Interviewer: The target is a thyroglobulin type-1 domain-containing protein: MCPSVTRRAGTGPCSRPRTMCERWQQSLLEHYGGSPRSDQYVPQCDVEGNFTPLQCHGDSGYCWCVDESGREIQGTRSEPGSTPPCKS

The starting nanobody, numbered sequentially like the target, is: QVQLVEYGGGSVQAGGYLRLSCVASGSSFSDAFVGWYRQAPGKERELVASIYNDHVTYYADSVKGRFTISRDNAKNTVYLQMNSLKPEDTAVYYCAALFLSEDLRTYWGQGTQVTVSS

A model of the two together, with the target as the first chain:
């Protein structure tokens, strides 16, 4: 039996439920047909399943900061080739 | 209740243009992934263009350079400008949105017919 406090997202018998970031990521991948192209945005999640504070779209080069819910923080969008300073 | 409604479909001659609109009620497009899909009879629905925020866009190769997706948050509307239309663009066009919300489900409009005659 898996203790609930040691659950992790991913594979294996002790996996945890997917987080909002991971579910958002999976939903967009399904819209894309499984494998994203370089011009398709995929939310970036950390190893704990939280949105990383910095989100980027590689093909356009734009980056921005997000809050805990994955929403863009106004005024943080960078021009291509630079990254905004995001707070954790 | 979230609802999406498409406008702007119709019939045009090849080489013509149309602008489709997708208007949302019940939620805001500002944090949504919004896509335009199309489905011709007997074919699978395909993603034509999508937009996330103001500048993260995607276009299928078959429409790149001819179609432009854009968003007007003040009107809660996403547009698809379709230029240089071809008969193979004939399809029902659907607006779809995935809102960054607790339920994370996709909402679909009822579709608008686009017919391009030679």
């Amino acid at each position: 039996m898996c203790p609930s406090v040691t659950r992790r997202a991913g594979t294996g018998p002790c996996s945890r439920p997917r987080t909002m970031c991971e579910r958002w990521q999976q939903s967009l991948l399904e819209h894309y047909g499984g494998s994203p192209r370089s011009d398709q945005y995929v939310p970036q999640c950390d190893v704990e399943g939280n949105f990383t504070p910095l989100q980027c779209h590689g093909d356009s080069g734009y980056c921005w900061c997000v809050d805990e819910s994955g929403r863009e923080i106004q005024g943080t969008r960078s021009e291509p080739g630079s990254t905004p300073p995001c707070k954790s | 209740q979230v609802q999406l409604v498409e406008y702007g479909g119709g019939s045009v001659q090849a080489g013509g243009y149309l602008r489709l609109s997708c208007v949302a009620s019940g939620s805001s497009f500002s944090d949504a992934f919004v896509g335009w899909y199309r489905q011709a009879p007997g074919k699978e629905r395909e993603l034509v263009a999508s937009i996330y925020n103001d500048h993260v866009t995607y276009y299928a190769d078959s429409v790149k350079g001819r179609f432009t997706i854009s968003r007007d948050n003040a009107k809660n509307t996403v547009y698809l400008q379709m230029n240089s239309l071809k008969p193979e663009d004939t399809a029902v066009y659907y607006c779809a949105a995935l809102f960054l919300s607790e339920d994370l489900r996709t909402y679909w409009g009822q579709g608008t017919q686009v017919t391009v005659s030679s």

Designer: Structures and binding outcomes alike come from computed predictions, not measurements.

Interviewer: The first trial changes the binder's phenylalanine 33 to histidine, valine 56 to glutamate and leucine 104 to tryptophan. On the target, Phe33 touches helical Trp24, Leu28, His31 and Tyr32; Val56 touches Tyr41, His57 and Trp64; Leu104 touches Met20, Arg23 and Trp24. Help or hurt?

Designer: Hurt, by prediction, and no reliable pose emerges. Polarity or bulk at these largely hydrophobic contacts may be responsible.

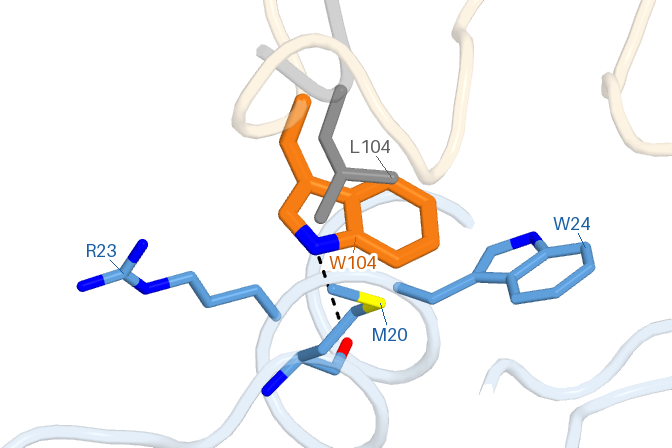
Leucine 104 to tryptophan near target Met20, Arg23 and Trp24, with the old side chain gray, the new orange and target residues blue. In every panel, a dashed line is a polar contact in that particular model; the text counts only contacts that most of the models share.

Interviewer: Take phenylalanine 33 to methionine with tyrosine 58 to proline. Phe33 meets the target helix, and Tyr58, in CDR2, meets target Arg37, Asp39 and Gln40. Is the binder stickier?

Designer: No, it is predicted less sticky, with an uncertain pose. Both rings disappear, and proline may distort the backbone.

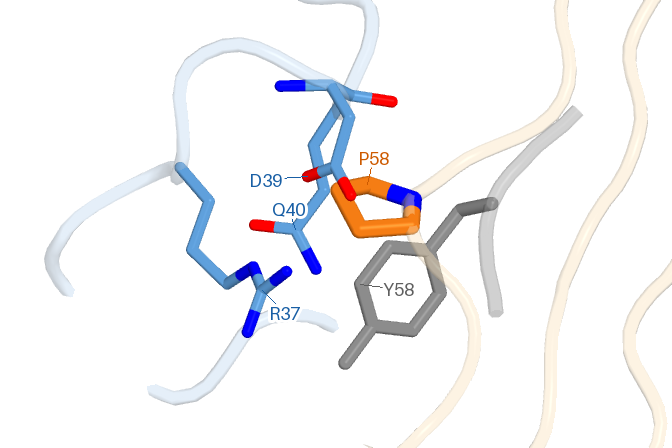
Tyrosine 58 to proline, overlaid on the parent's pose, near target Arg37, Asp39 and Gln40.

Interviewer: What happens to affinity with aspartate 31 to asparagine, phenylalanine 33 to leucine and valine 56 to proline? Asp31, in CDR1, salt-bridges target Arg71; the others have their original contacts.

Designer: Predicted affinity holds steady, so the parent stays. Asn31 hydrogen-bonds to target Glu72's backbone, Leu33 keeps only target Leu28 and His31, and Pro56 has no lasting contact. Gains and losses may cancel.

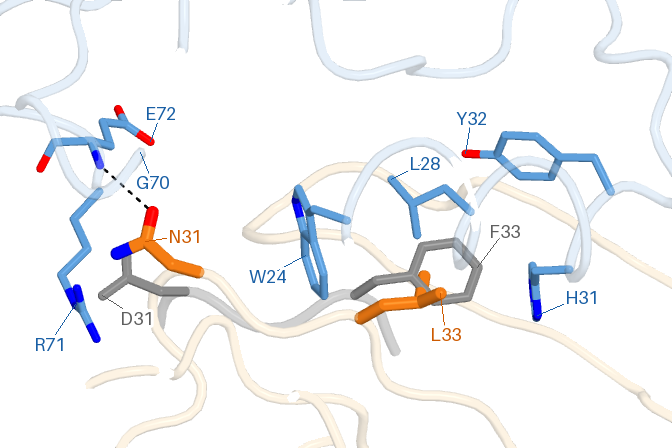
Phenylalanine 33 to leucine and aspartate 31 to asparagine, with target Trp24, Leu28, His31, Tyr32, Arg71 and Glu72.

Interviewer: Consider aspartate 54 to tryptophan with leucine 100 to tyrosine. Asp54 salt-bridges target Arg77; Leu100, in CDR3, contacts target Met20, Trp24, Gly70 and Arg71. Is this a better binder?

Designer: No, the predictions put it on par, and neither change is kept. Trp54 loses the bridge and only grazes the target. Tyr100 lies against target Trp24 and Arg71 and hydrogen-bonds to Gly70's backbone, perhaps compensating.

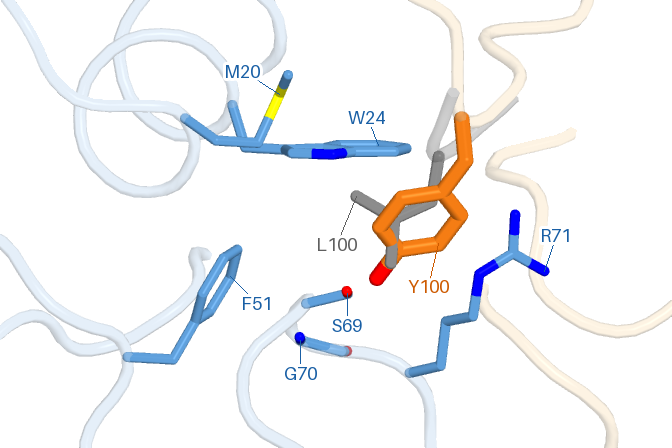
Leucine 100 to tyrosine among target Met20, Trp24, Gly70 and Arg71.

Interviewer: Could asparagine 53 to arginine with threonine 57 to arginine tighten the hold? Asn53 brushes target Trp64 and Glu72; Thr57 brushes target Asp39 and His57.

Designer: No, the modelled hold is looser, without a trustworthy pose. Two long, positive side chains may suit a surface bearing its own arginines poorly.

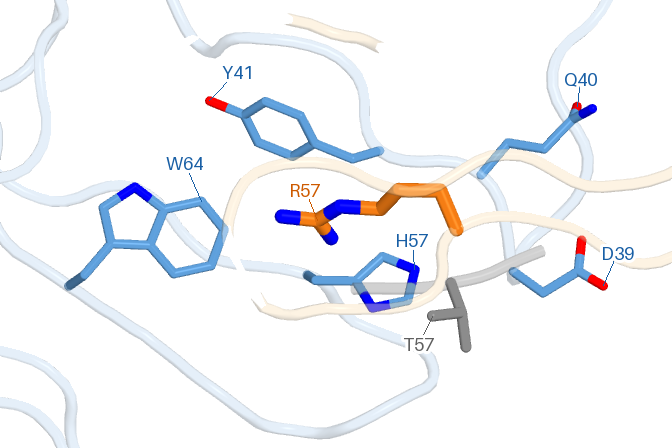
Threonine 57 to arginine, overlaid on the parent's pose, near target Asp39 and His57.

Interviewer: Does aspartate 31 to asparagine alone, at the salt bridge with target Arg71, favor binding or disfavor it?

Designer: It strongly favors predicted binding, and this becomes the parent. Asn31 still rests against target Arg71 and hydrogen-bonds to Glu72's backbone. The binder's Tyr52 trades contact with target Trp64 for a hydrogen bond to Trp24. A neutral amide probably suits this mixed-charge loop better than an acid. The earlier changes at 33 and 56 apparently masked this gain.

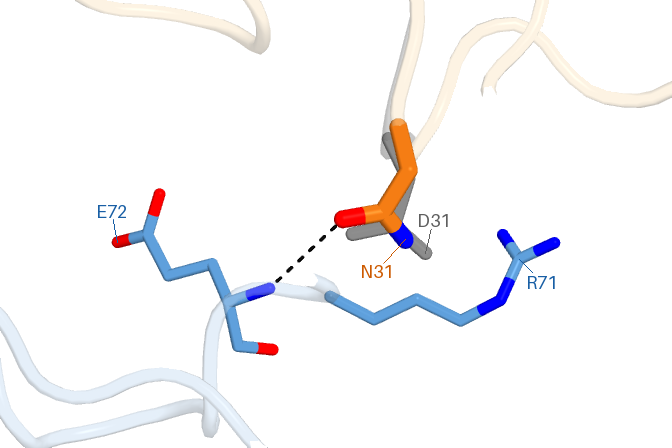
Aspartate 31 to asparagine beside target Arg71 and Glu72.

Interviewer: Would phenylalanine 33 to leucine with histidine 55 to tyrosine help or hurt? Phe33 now touches target Leu28, His31 and Tyr32. His55, in CDR2, touches target Trp64 and hydrogen-bonds to Glu72 and Arg77.

Designer: Hurt, the predictions say. Leu33 keeps the same neighbors, though perhaps fills the space less well. Tyr55 adds target Tyr62 but loses the hydrogen bond to Arg77. Either could be responsible.

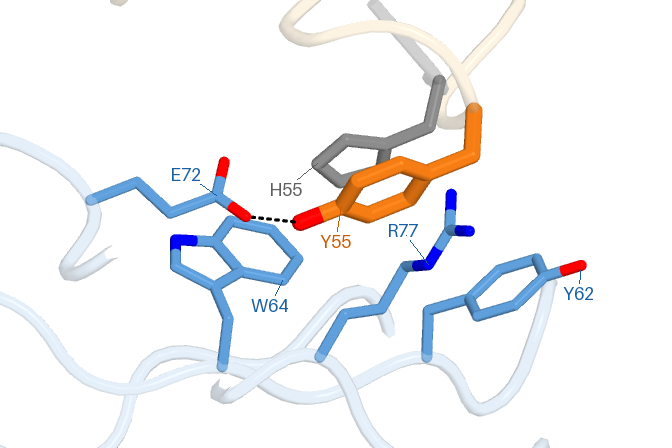
Histidine 55 to tyrosine among target Tyr62, Trp64, Glu72 and Arg77.

Interviewer: Aspartate 103, in CDR3, only skims target Arg23. Does aspartate 103 to asparagine make the binder stickier?

Designer: No, it is modelled as less sticky. Asn103 makes no consistent contact. The acid may supply a longer-range attraction to that arginine.

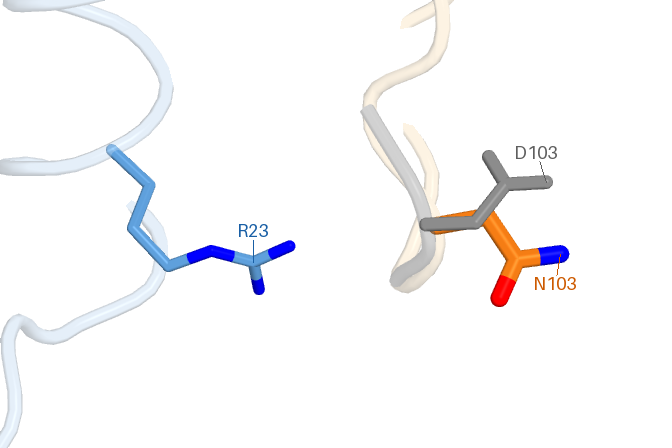
Aspartate 103 to asparagine near target Arg23.

Interviewer: How does affinity respond to asparagine 31 to serine with aspartate 54 to serine? Asn31 contacts target Arg71 and Glu72; Asp54 bridges to target Arg77, close to the like-charged Glu72.

Designer: Predicted affinity falls sharply. Both serines hardly reach the target, and the binder's His55 loses its contact with target Trp64 and its bond to Glu72. Shortening both side chains probably unsettles this patch.

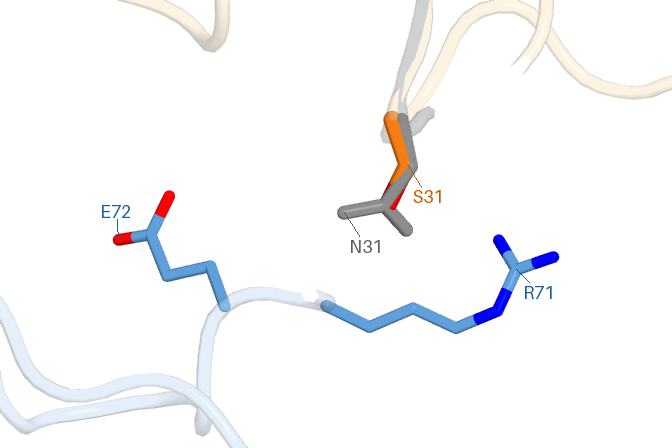
Asparagine 31 to serine near target Arg71 and Glu72.

Interviewer: Does histidine 55 to tyrosine alone, at the contact with target Trp64, Glu72 and Arg77, beat the parent?

Designer: No, they are computed to be level, so histidine stays. Added packing against target Tyr62 may offset the lost Arg77 hydrogen bond. This points to Leu33 as the likely cost in their earlier pairing.

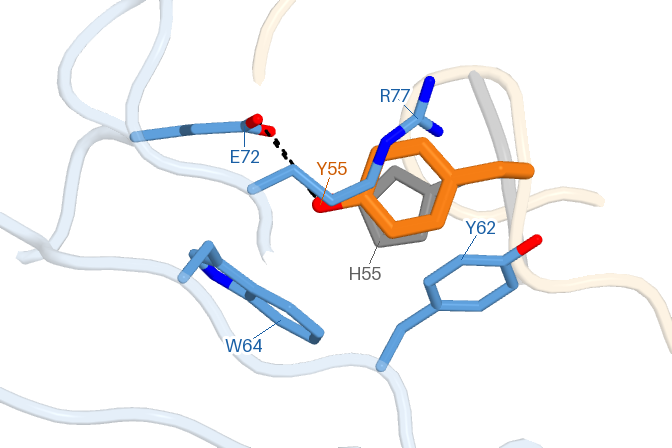
Histidine 55 to tyrosine beside target Tyr62, Trp64, Glu72 and Arg77.

Interviewer: Now combine asparagine 53 to leucine, histidine 55 to tyrosine and serine 101 to aspartate. Asn53 hydrogen-bonds to target Glu72, His55 sits as before, and Ser101 grazes target Met20. Could the hold tighten?

Designer: Yes, a tighter hold is predicted, and all three carry forward. Leu53 and Tyr55 both pack against target Trp64 and Glu72, while Asp101 brushes Met20 and Arg71. The binder's Asp54 loses its salt bridge. Better covering of target Trp64 is a plausible reason, though no single change can take the credit.

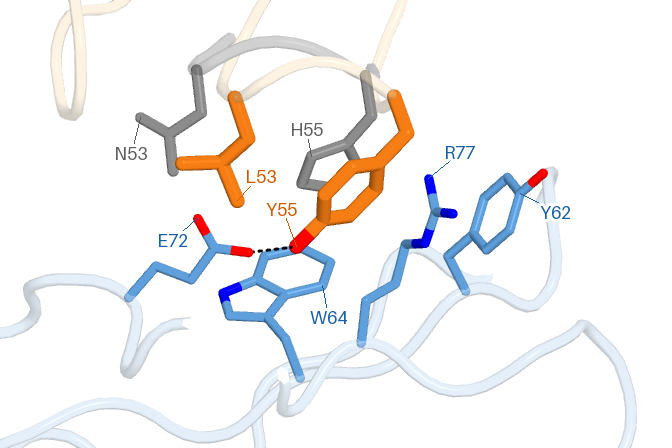
Histidine 55 to tyrosine and asparagine 53 to leucine, with target Tyr62, Trp64, Glu72 and Arg77.

Interviewer: Does asparagine 31 to serine with aspartate 101 to tyrosine favor binding? Asn31 holds target Arg71 and Glu72; Asp101 lightly touches target Met20 and Arg71.

Designer: It disfavors predicted binding. Tyr101 gains target Trp24, Gly70 and Arg71, but Ser31 falls out of contact. The binder's Leu98 loses target Trp24, and Leu100 loses Gly70 and Arg71. The new ring may displace useful packing.

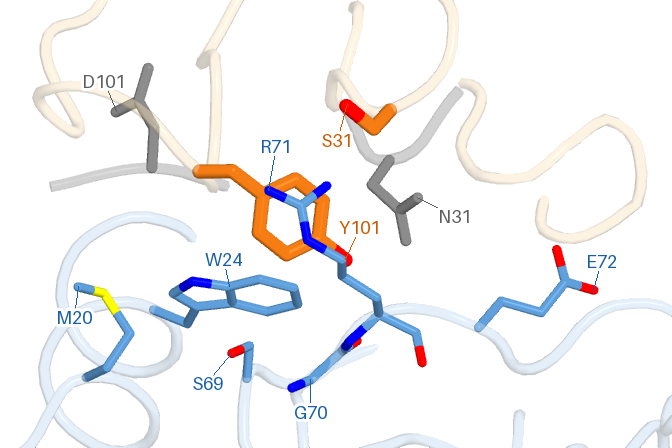
Aspartate 101 to tyrosine and asparagine 31 to serine, near target Trp24, Gly70, Arg71 and Glu72.

Interviewer: Would leucine 53 to glycine with tyrosine 55 to phenylalanine help or hurt? Both touch target Trp64 and Glu72, and Tyr55 also meets Tyr62 and Arg77.

Designer: Neither, by prediction, so the parent stands. Gly53 loses contact, and Phe55 keeps target Tyr62, Trp64 and Arg77 but drops the Glu72 hydrogen bond. The binder's Val56 loses packing while Tyr52 gains contacts on the target helix, perhaps compensating. Neither Leu53 nor the hydroxyl looks essential.

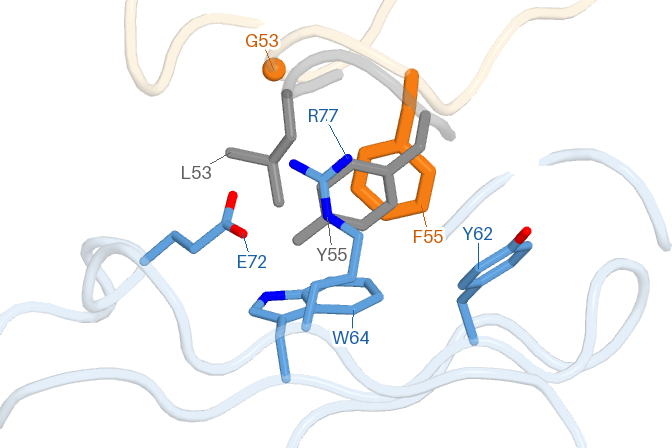
Tyrosine 55 to phenylalanine and leucine 53 to glycine, with target Tyr62, Trp64, Glu72 and Arg77.

Interviewer: Is the binder stickier with asparagine 31 to glutamate and threonine 106 to glutamine? Asn31 bonds to target Glu72's backbone, and Thr106 to target His31.

Designer: No, less sticky in the model. Gln106 keeps its hydrogen bond, while Glu31 swaps the backbone bond for a salt bridge with target Arg71. That echoes the starting aspartate, so I suspect the acid, though it isn't isolated.

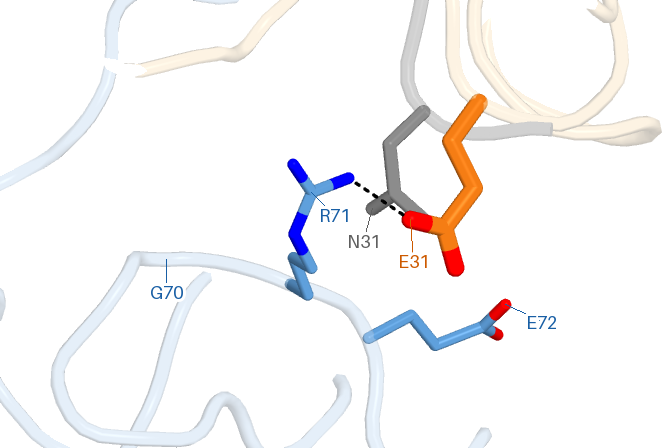
Asparagine 31 to glutamate near target Gly70, Arg71 and Glu72.

Interviewer: Tyr55 lies against target Tyr62, Trp64, Glu72 and Arg77. Describe the effect of tyrosine 55 to alanine.

Designer: Predicted affinity falls. Ala55 only skims target Tyr62 and Arg77. With histidine, tyrosine and phenylalanine all tolerated, the ring is probably what matters.

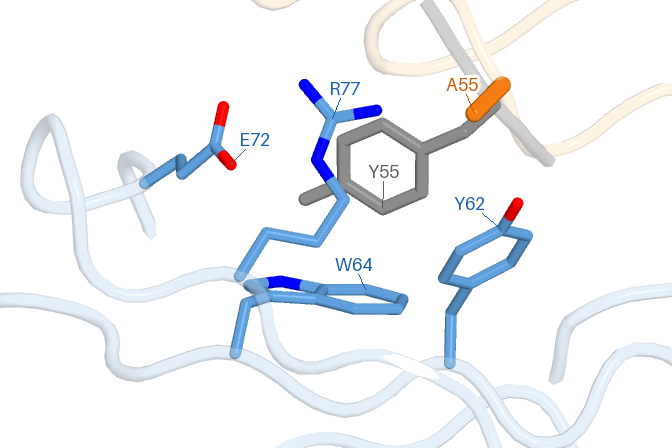
Tyrosine 55 to alanine among target Tyr62, Trp64, Glu72 and Arg77.

Interviewer: In CDR3, Phe99 grazes target Trp24, and Leu104 contacts target Met20, Arg23 and Trp24. Do phenylalanine 99 to tyrosine and leucine 104 to isoleucine make a better binder?

Designer: Yes, it is the better predicted binder and becomes the parent. Both residues keep the same neighbors, and the binder's Leu100 gains packing against target Met20. The loop may settle more snugly, but the contacts explain little.

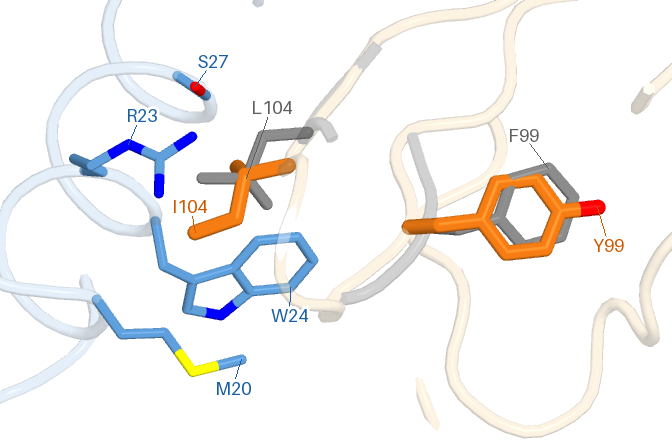
Leucine 104 to isoleucine and phenylalanine 99 to tyrosine, near target Met20, Arg23 and Trp24.

Interviewer: Could tyrosine 58 to methionine, leucine 98 to methionine and tyrosine 99 to serine tighten the hold? On the target, Tyr58 touches Arg37, Asp39 and Gln40; Leu98 touches Trp24, Ser27 and Leu28; Tyr99 brushes Trp24.

Designer: No, the predicted hold is much looser. Met58 trades target Arg37 for Tyr32, Met98 trades Trp24 for His31, and Ser99 loses touch. The binder's Tyr52 also leaves target Trp24, so uncovering that ring may explain much of the loss.

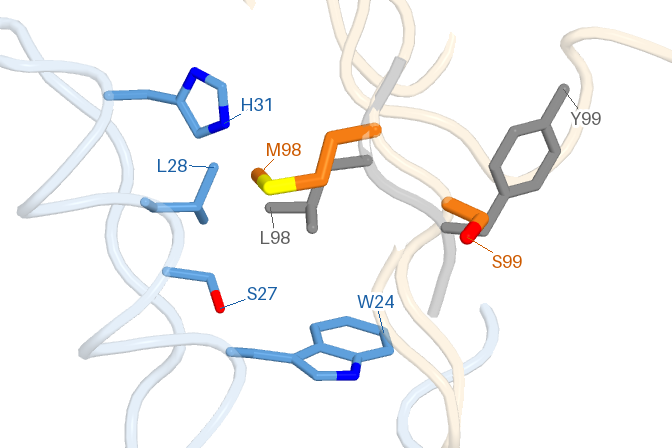
Leucine 98 to methionine and tyrosine 99 to serine, near target Trp24, Ser27, Leu28 and His31.

Interviewer: Leu100 contacts target Met20, Trp24, Phe51, Gly70 and Arg71. Does leucine 100 to isoleucine favor binding or disfavor it?

Designer: It disfavors predicted binding. Ile100 keeps a backbone hydrogen bond to target Arg71 but stops packing against Met20 and Arg71. Branching nearer the backbone probably fits this pocket less well.

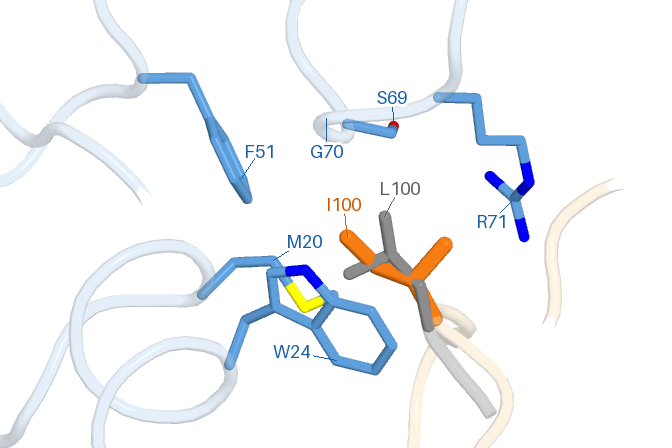
Leucine 100 to isoleucine among target Met20, Trp24, Phe51, Gly70 and Arg71.

Interviewer: Which design is best overall?

Designer: The one carrying Asn31, Leu53, Tyr55, Tyr99, Asp101 and Ile104. It is predicted to bind far better than the start, with a confidently modelled interface: QVQLVEYGGGSVQAGGYLRLSCVASGSSFSNAFVGWYRQAPGKERELVASIYLDYVTYYADSVKGRFTISRDNAKNTVYLQMNSLKPEDTAVYYCAALYLDEDIRTYWGQGTQVTVSS

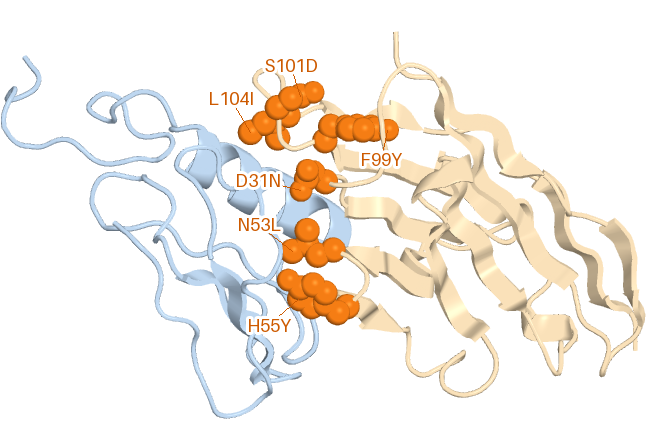
The final complex, with the target pale blue, the binder pale orange and side chains that differ from the start as orange spheres.

Interviewer: What does this target want from a binder?

Designer: The predictions favor hydrophobic cover along the target helix from Met20 to Tyr32, supplied by the binder's Phe33, Tyr52, Leu98, Leu100 and Ile104. Shape matters, since leucine beats isoleucine at 100. The binder's Tyr37 and Thr106 hydrogen-bond to target His31.

Around target Trp64, they favor a ring at binder position 55, with Leu53 and Val56 packing alongside. The binder's Tyr58 lies on the target's Arg37 loop, where framework Asp61 and Lys64 add salt bridges.

Charge depends on place. Aspartate is favored at binder position 103, near target Arg23, but asparagine at 31, although its backbone bond isn't steady in the final model. The predictions discourage an acid at 31 and alanine at 55. From combined changes, and so less certainly, they also discourage serine at 31, paired arginines at 53 and 57, and giving up the rings at 33, 58 or 99.